# A nanobody on the helical face of a WXG100 protein

The nanobody covers a helical surface of a Clostridium WXG100 family type VII secretion target, where aromatic and aliphatic side chains lie among acidic ones. All structures and outcomes here are computed, not measured.

Target sequence: MDFKLDIGELTNTINEYENIIKTLEEEKENINKTIAELTEAGWSGEAKDKFMEKHIKNQEFYTNLIEDIKYTKNALENEEKPRAVRLKKQSEDFVKGAKYSKHCRFYICFDDLHNESCIS

Starting nanobody: QVQLVESGGGSVQAGGSLRLSCAASGRLFFAFVMAWFRQAPGKERENVAVIRPSGKKTYYAESVKGRFTISRDNAKNTVYLQMNSLKPEDTAVYYCAAGDPFLFRLWDPESYEYWGQGTQVTVSS

Predicted starting complex, target first:
């Protein structure tokens, strides 16, 4: 029996995803809040219009990334972790010593308002 | 680690159809952005289509929009490219690629960490 998942590693990955989601949602909101404050203070004109075009693309990037991470977190939480729990129980009833590794990789890519950049 | 194997390539007359499949290994397939790229002789590798992890968001190169459909089956660890109304200019080696959502230059080959070996598609006039 091939027992490749570490329940502890899956749990940690799910928690890390939750923290990343919160961080990305906060950053997305903070940028919008700053724009609203500048607009209230009178920021306007062609330079603002050009900034807003790039900002819309940047907001779309955050939205897509958050949705992808949420989808992955839900799949880990609702499918992979329960499967690992069942397999561990079978292994403990039959064979011990199974090991597995986490395959989650996080690289943060952030658009510098013109294009994209990656942080690993 | 992720390994990708393409299949379904071949020769077809203009106006015909082919369906490419890409079988992926690894338990975290559902977490990857998946894409099809193609490379014709003497040309740079170009993005054809992209599909995000949930399968609900897809993107297409303008040259294939309306003719090609990318889809994925996360239960089977497989991504597909349905190619309809094929033209001679679609002749190329087609590659399956996988990338982390954080590497978000979806059209750029350098954003994708894992690649298949490619499958040849030849469209004759």
């Amino acid at each position: 029996m091939d027992f490749k998942l570490d329940i502890g590693e899956l749990t940690n990955t799910i928690n890390e995803y939750e923290n990343i989601i919160k961080t990305l949602e906060e950053e997305k909101e903070n940028i919008n809040k700053t724009i609203a404050e500048l607009t209230e203070a009178g920021w306007s004109g062609e330079a603002k219009d050009k900034f807003m075009e790039k900002h819309i693309k940047n907001q779309e990037f955050y939205t897509n990334l958050i949705e992808d991470i949420k989808y992955t977190k839900n799949a880990l939480e609702n499918e992979e972790k329960p499967r690992a729990v069942r397999l561990k129980k079978q292994s403990e009833d039959f064979v011990k010593g199974a090991k597995y590794s986490k395959h989650c990789r996080f690289y943060i890519c952030f658009d510098d308002l013109h294009n994209e950049s990656c942080i690993s | 680690q992720v390994q990708l194997v393409e299949s379904g390539g071949g020769s077809v007359q203009a106006g015909g159809s082919l369906r490419l499949s890409c079988a992926a290994s690894g338990r975290l397939f559902f977490a990857f952005v998946m894409a099809w790229f193609r490379q014709a002789p003497g040309k740079e590798r170009e993005n054809v289509a992209v599909i995000r992890p949930s399968g609900k968001k897809t993107y297409y190169a303008e040259s294939v929009k309306g003719r090609f459909t990318i889809s994925r089956d996360n239960a089977k660890n497989t991504v597909y490219l349905q190619m309809n109304s094929l033209k001679p200019e679609d002749t190329a080696v087609y590659y399956c690629a996988a990338g982390d959502p954080f590497l978000f230059r979806l059209w750029d080959p350098e954003s994708y960490e894992y690649w298949g070996q490619g499958t040849q598609v030849t469209v004759s006039s």

In the binder's first loop, CDR1, Phe30 lies across target Thr72, Ala75, Leu76 and Glu80, and Arg27 pairs with that glutamate. In CDR2, Arg52 and Lys57 form salt bridges to target Asp68 and Glu67. CDR3 sets Phe102 against target Leu65 and Ile69, and Phe104 against target Phe61. Each variant is made from, and compared with, the best design so far, called the template.

## S54R, F102R and Y114V

Together, S54R, F102R and Y114V are expected to reduce affinity sharply. In the template, binder Ser54 rests on target Tyr71, Phe102 covers target Leu65 and Ile69, and Tyr114 makes no lasting contact. The variant cannot be placed reliably. A charge facing that aliphatic pair is a plausible cause, though the substitutions are not separated.

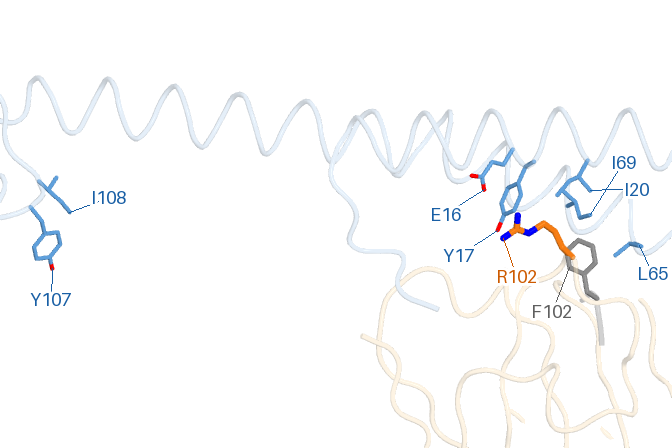
F102R near target Leu65 and Ile69, with the old side chain gray, the new one orange and target residues blue. These views use one predicted model apiece and draw its polar contacts as dashes; the text goes by what most predictions agree on, which may be fewer bonds.

## P53A, S54T and F104Y

With P53A, S54T and F104Y, the variant comes out far behind in the prediction. Binder Pro53 ordinarily meets target Asp68 and Tyr71, Ser54 shares that tyrosine, and Phe104 meets target Phe61. Losing proline could loosen CDR2, but no dependable pose emerges to show which change matters.

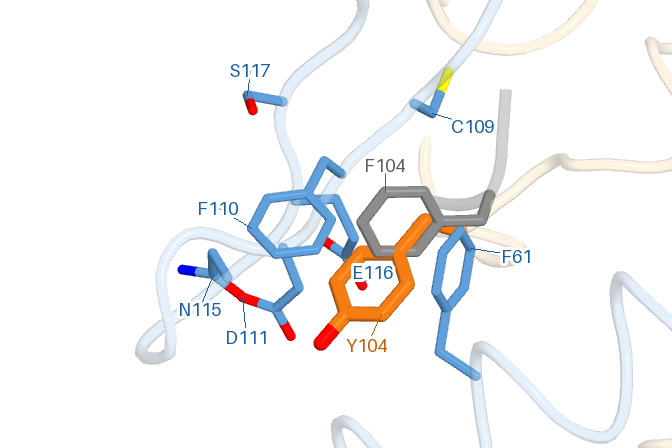
F104Y beside target Phe61, with the variant laid onto the template's pose.

## A31D, P101L and Y114D

Predicted affinity decreases steeply with A31D, P101L and Y114D. The template's Ala31 sits on target Thr72 and its Pro101 on target Asp68, while Tyr114 has no regular partner. The new binding mode is uncertain. Added negative charge may suit this acidic face poorly, and leucine may disturb the turn that proline shapes.

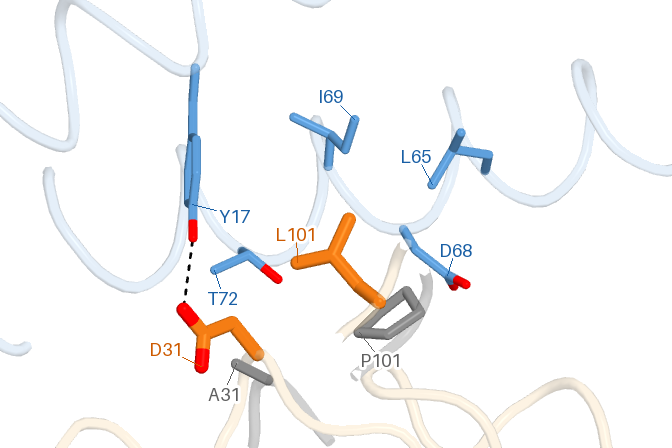
P101L and A31D near target Leu65, Asp68, Ile69 and Thr72.

## F30Y, S54W and Y59F

F30Y, S54W and Y59F are expected to hurt badly, and leave the binder's placement unresolved. Tyrosine adds a hydroxyl where binder Phe30 meets target Ala75 and Leu76, tryptophan adds bulk against target Tyr71, and phenylalanine lacks the hydroxyl that bonds binder Tyr59 to target Asn64. Any of these could contribute.

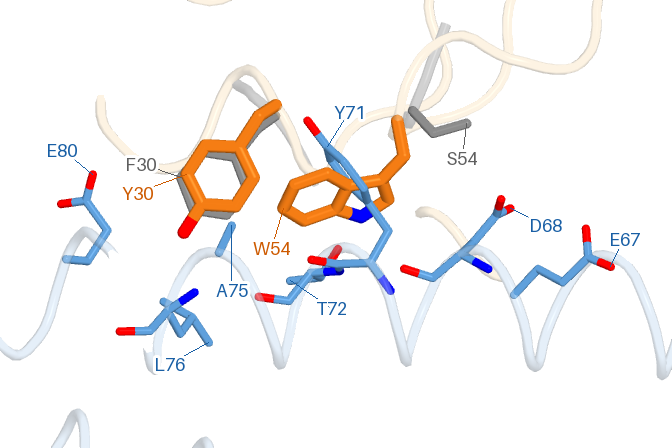
F30Y and S54W, overlaid on the template's pose, near target Tyr71, Thr72, Ala75 and Leu76.

## R52K

R52K alone brings a large decrease in predicted affinity. Binder Arg52 lies against target Asn64 and forms a salt bridge with Asp68, whereas the lysine variant finds no convincing pose. Positive charge is apparently not enough: the site probably needs arginine's reach or its flat guanidinium group, which both packs and donates hydrogen bonds. The starting design is still the template.

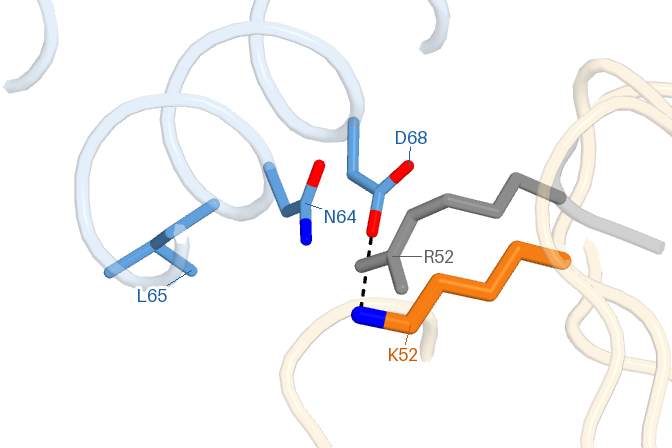
R52K beside target Asn64, Leu65 and Asp68.

## V33I, F104Y and W107D

The combination of V33I, F104Y and W107D is expected to enhance affinity, and it becomes the template. Binder Ile33 only grazes target Asp68, as valine did, and Tyr104 keeps the ring against target Phe61. Neither tryptophan nor aspartate at binder position 107 holds a contact. The pose shifts, but these contacts do not explain the gain. F104Y is at least tolerated here, despite its earlier appearance in a losing variant.

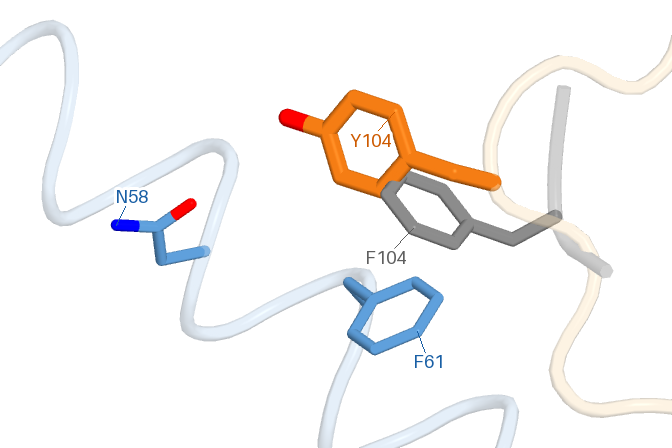
F104Y near target Asn58 and Phe61, with the old binder laid onto the new pose.

## F30S and S54P

F30S with S54P falls far behind the new template in the prediction, with no settled pose. Serine cannot cover the stretch from target Thr72 to Glu80 that the binder's ring occupies, and proline restricts the backbone where binder Ser54 meets target Tyr71. Lost packing and a strained loop are both reasonable suspects.

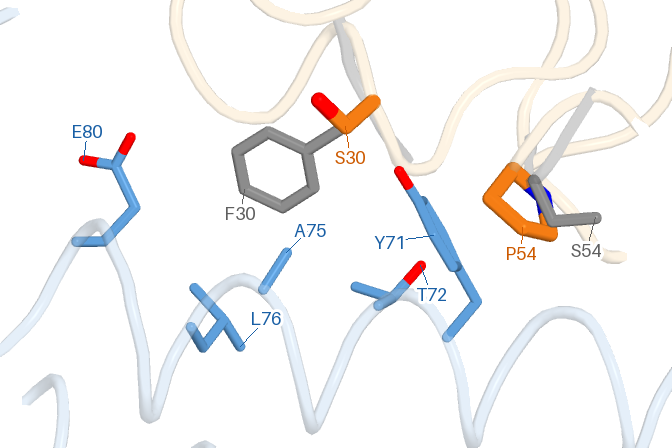
F30S and S54P, superposed on the template's pose, near target Tyr71, Thr72, Leu76 and Glu80.

## L28F and F32Y

With L28F and F32Y, predicted affinity increases, and both are carried forward. Binder Leu28 scarcely reaches target Leu76, but Phe28 packs against both Leu10 and Leu76 of the target. Binder position 32 has no persistent contact before or after. The larger ring extending the hydrophobic interface is the likelier explanation, although it is not tested alone.

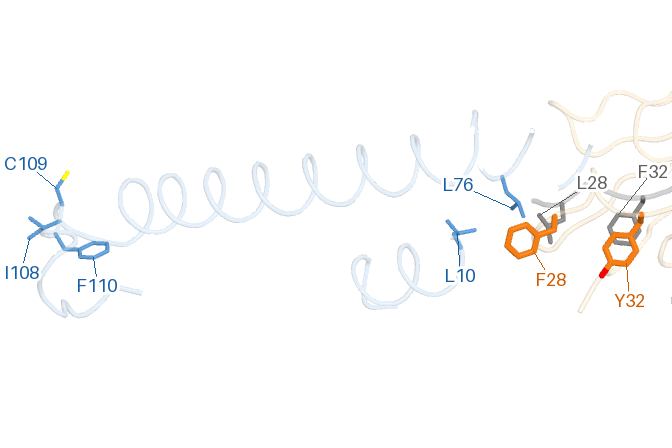
L28F and F32Y, with target residues including Leu10 and Leu76.

## R52L, S54A and L103T

R52L, S54A and L103T are expected to reduce affinity greatly. The template's Arg52 packs against target Asn64 and Asp68 while pairing with the latter, its Ser54 touches target Tyr71, and its Leu103 brushes target Phe61. The variant's geometry is unreliable, but leucine cannot form the salt bridge, which fits the sensitivity seen with R52K.

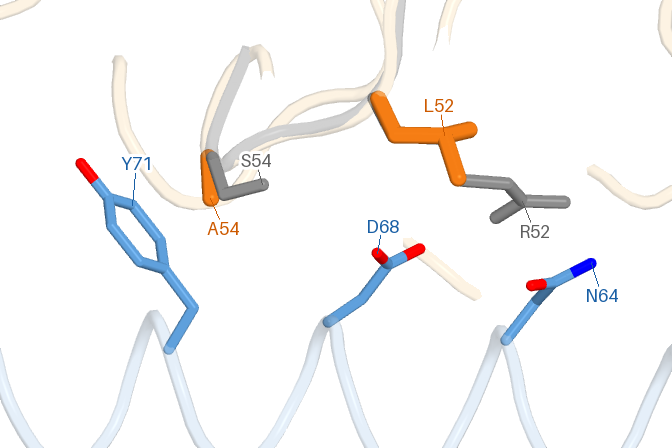
R52L and S54A, laid onto the template's pose, near target Asn64, Asp68 and Tyr71.

## F30L, P53V and F102I

The variant carrying F30L, P53V and F102I comes out behind in the prediction. Binder Leu30 makes a backbone hydrogen bond to target Thr72 in place of the ring's broad packing. Val53 retains proline's contacts with target Asp68 and Tyr71, while Ile102 merely skims target Phe61 and Leu65, giving up Ile69.

The pose moves, and binder Arg27, Phe28 and Ala31 lose their respective contacts with target Asp6, Leu10 and Thr72. Hydrophobicity alone seems insufficient to replace the rings.

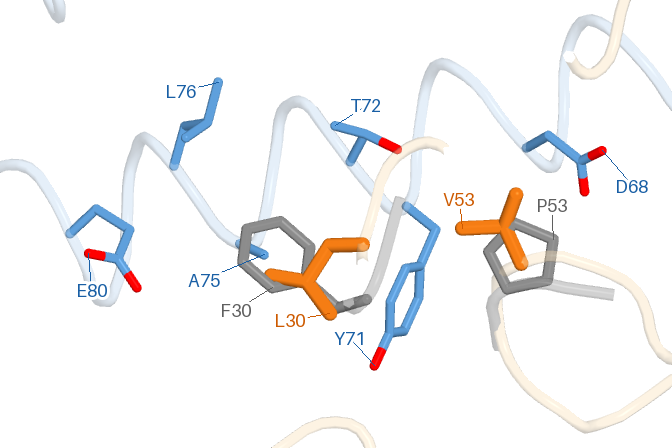
F30L and P53V near target Asp68, Tyr71, Thr72 and Leu76.

## F28L, R52F and F102L

After F28L, R52F and F102L, predicted affinity decreases markedly and no clear binding mode remains. The leucines shrink the side chains covering target Leu10 and Leu76 at one end and Leu65 and Ile69 farther along. Phenylalanine removes the binder's charge opposite target Asp68. These losses may well compound.

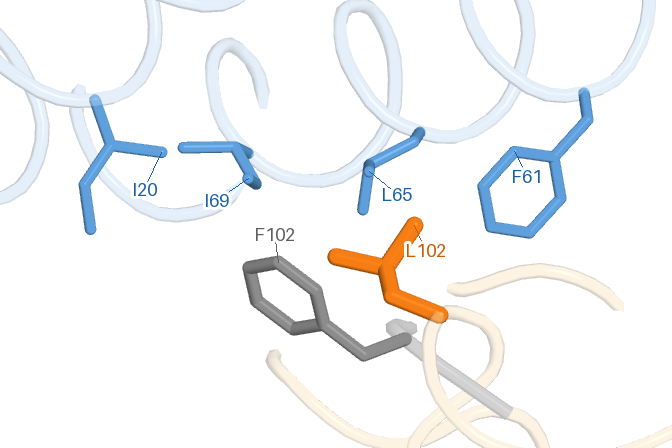
F102L, overlaid on the template's pose, among target Ile20, Phe61, Leu65 and Ile69.

## F28W, F30Y and R52H

F28W, F30Y and R52H are expected to hurt severely. The binder's two phenylalanines around target Leu76 give way to larger, more polar rings, and histidine is short and mostly neutral as a partner for target Asp68. No trustworthy pose results. Losing Arg52 could suffice, so this says little about the rings.

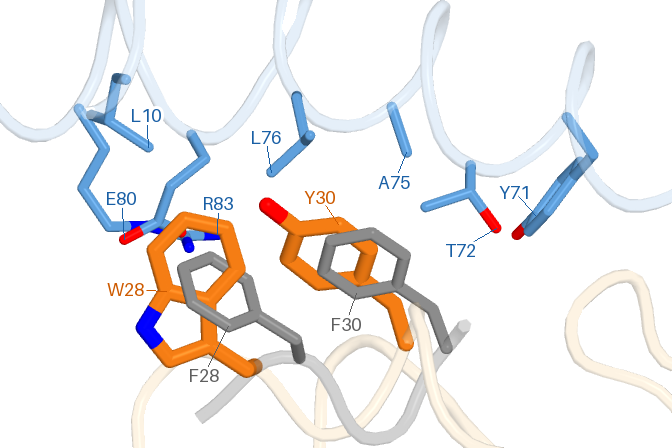
F30Y and F28W near target Leu10, Thr72, Ala75 and Leu76.

## F30Y, R52V and P53D

The prediction puts F30Y, R52V and P53D far behind the template, without a firm placement. Valine removes the binder's salt bridge to target Asp68, and aspartate replaces the proline packed against that same acid, so attraction may turn into repulsion. The effect of the added hydroxyl near target Ala75 and Leu76 stays unresolved.

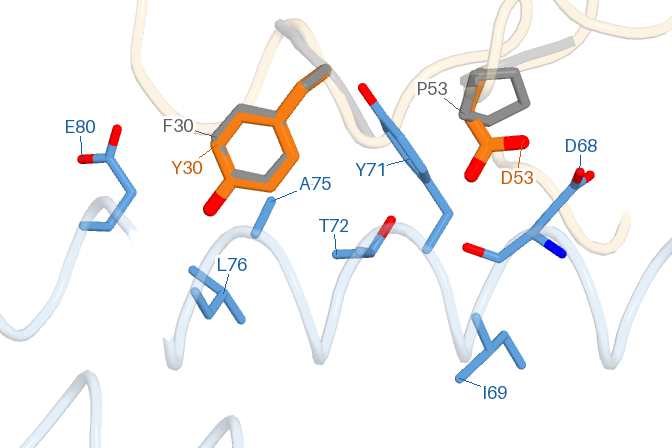
F30Y and P53D, superposed on the template's pose, near target Asp68, Tyr71, Ala75 and Leu76.

## R52Y, P53S and K57N

R52Y, P53S and K57N lower predicted affinity by a wide margin. The binder gives up the charges paired with target Asp68 and Glu67, along with the proline against Asp68 and Tyr71. The new contacts cannot be read with confidence, but the result again fits a dependence on Arg52.

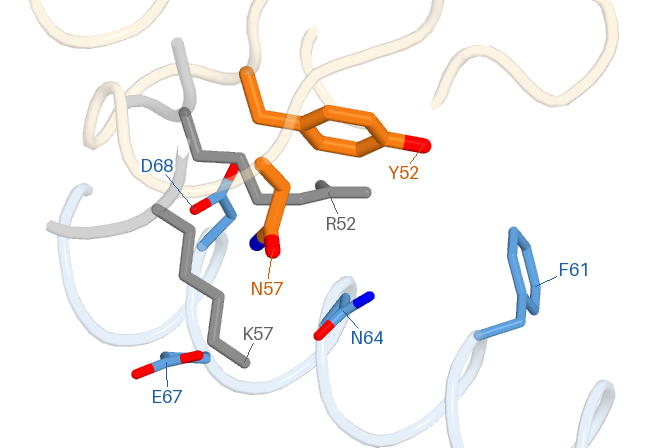
R52Y and K57N near target Phe61, Asn64, Glu67 and Asp68.

## R27K, Y59H and Y104M

R27K, Y59H and Y104M leave predicted affinity about the same, and the template stays. Binder Lys27 does not maintain arginine's salt bridges to target Asp6 and Glu80. His59 loses what is by now a glancing contact with target Asn64, and Met104 takes over the packing on target Phe61. Unless the effects cancel, those salt bridges seem dispensable and Phe61 accepts a nonaromatic partner.

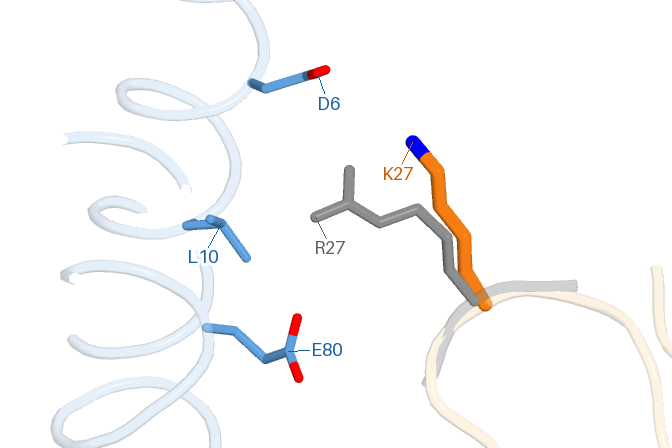
R27K near target Asp6, Leu10 and Glu80.

## L103S

L103S on its own comes out ahead in the prediction and joins the template. At this CDR3 position, leucine and serine both make only faint contact with target Phe61, so the contacts offer no explanation. A small polar side chain may suit the loop better between binder Phe102 and Tyr104, but that is conjecture.

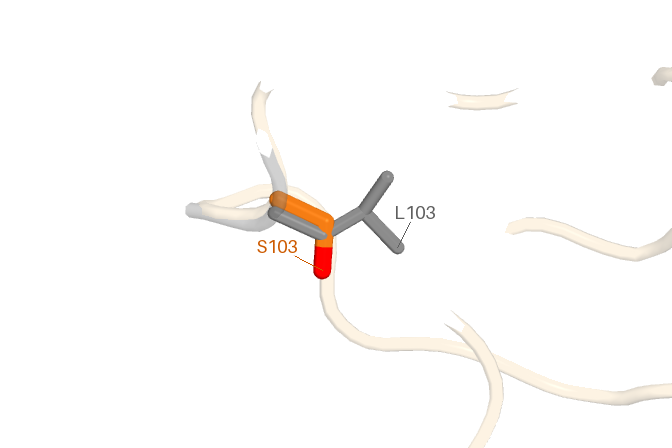
L103S, with no target residue close enough to be drawn.

## K57V, D100S and E113D

With K57V, D100S and E113D, the prediction is roughly level with the template, and none is kept. Binder Val57 loses lysine's hydrogen bond to target Asn64 and salt bridge to Glu67. CDR3 positions 100 and 113 have no stable target contact in either form. Lys57 appears to matter much less than Arg52, although removing the charge of binder Asp100 could mask a cost.

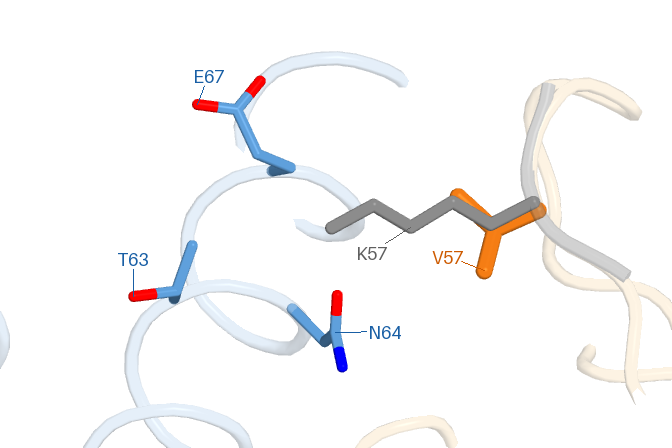
K57V near target Thr63, Asn64 and Glu67.

## The resulting design

The best design is the L103S variant, which carries L28F, F32Y, V33I, L103S, F104Y and W107D. It comes out far ahead of the start in the prediction, with a confidently modelled interface. Here binder Tyr104 also hydrogen-bonds to target Asn58, and Tyr59 bonds to target Asn64.

Final nanobody: QVQLVESGGGSVQAGGSLRLSCAASGRFFFAYIMAWFRQAPGKERENVAVIRPSGKKTYYAESVKGRFTISRDNAKNTVYLQMNSLKPEDTAVYYCAAGDPFSYRLDDPESYEYWGQGTQVTVSS

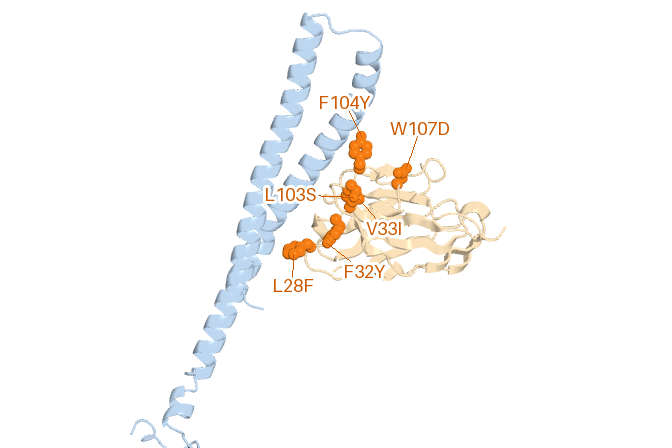
The whole final complex, with the target pale blue, the binder pale orange and side chains that differ from the start as orange spheres.

## What this target wants

The predictions favor aromatic packing on either side of an arginine salt bridge. The clearest requirement is binder Arg52 against target Asn64 and Asp68, where even lysine is expected to hurt greatly. They also favor binder Phe30 over target Thr72, Ala75 and Leu76, Phe102 on target Leu65 and Ile69, and Phe28 on target Leu10 and Leu76, though that evidence comes from combined substitutions. With the same caveat, the binder's compact Ala31, Pro53, Ser54 and Pro101 are best retained.

There appears to be more freedom at binder positions 27, 57 and 59. Position 104 suits a side chain that packs against target Phe61, and serine is favored over leucine at 103. The changes to avoid, by these predictions, are replacing Arg52, shrinking the rings at 30 and 102, and probably putting charge against the target's hydrophobic patch or an acid beside its Asp68.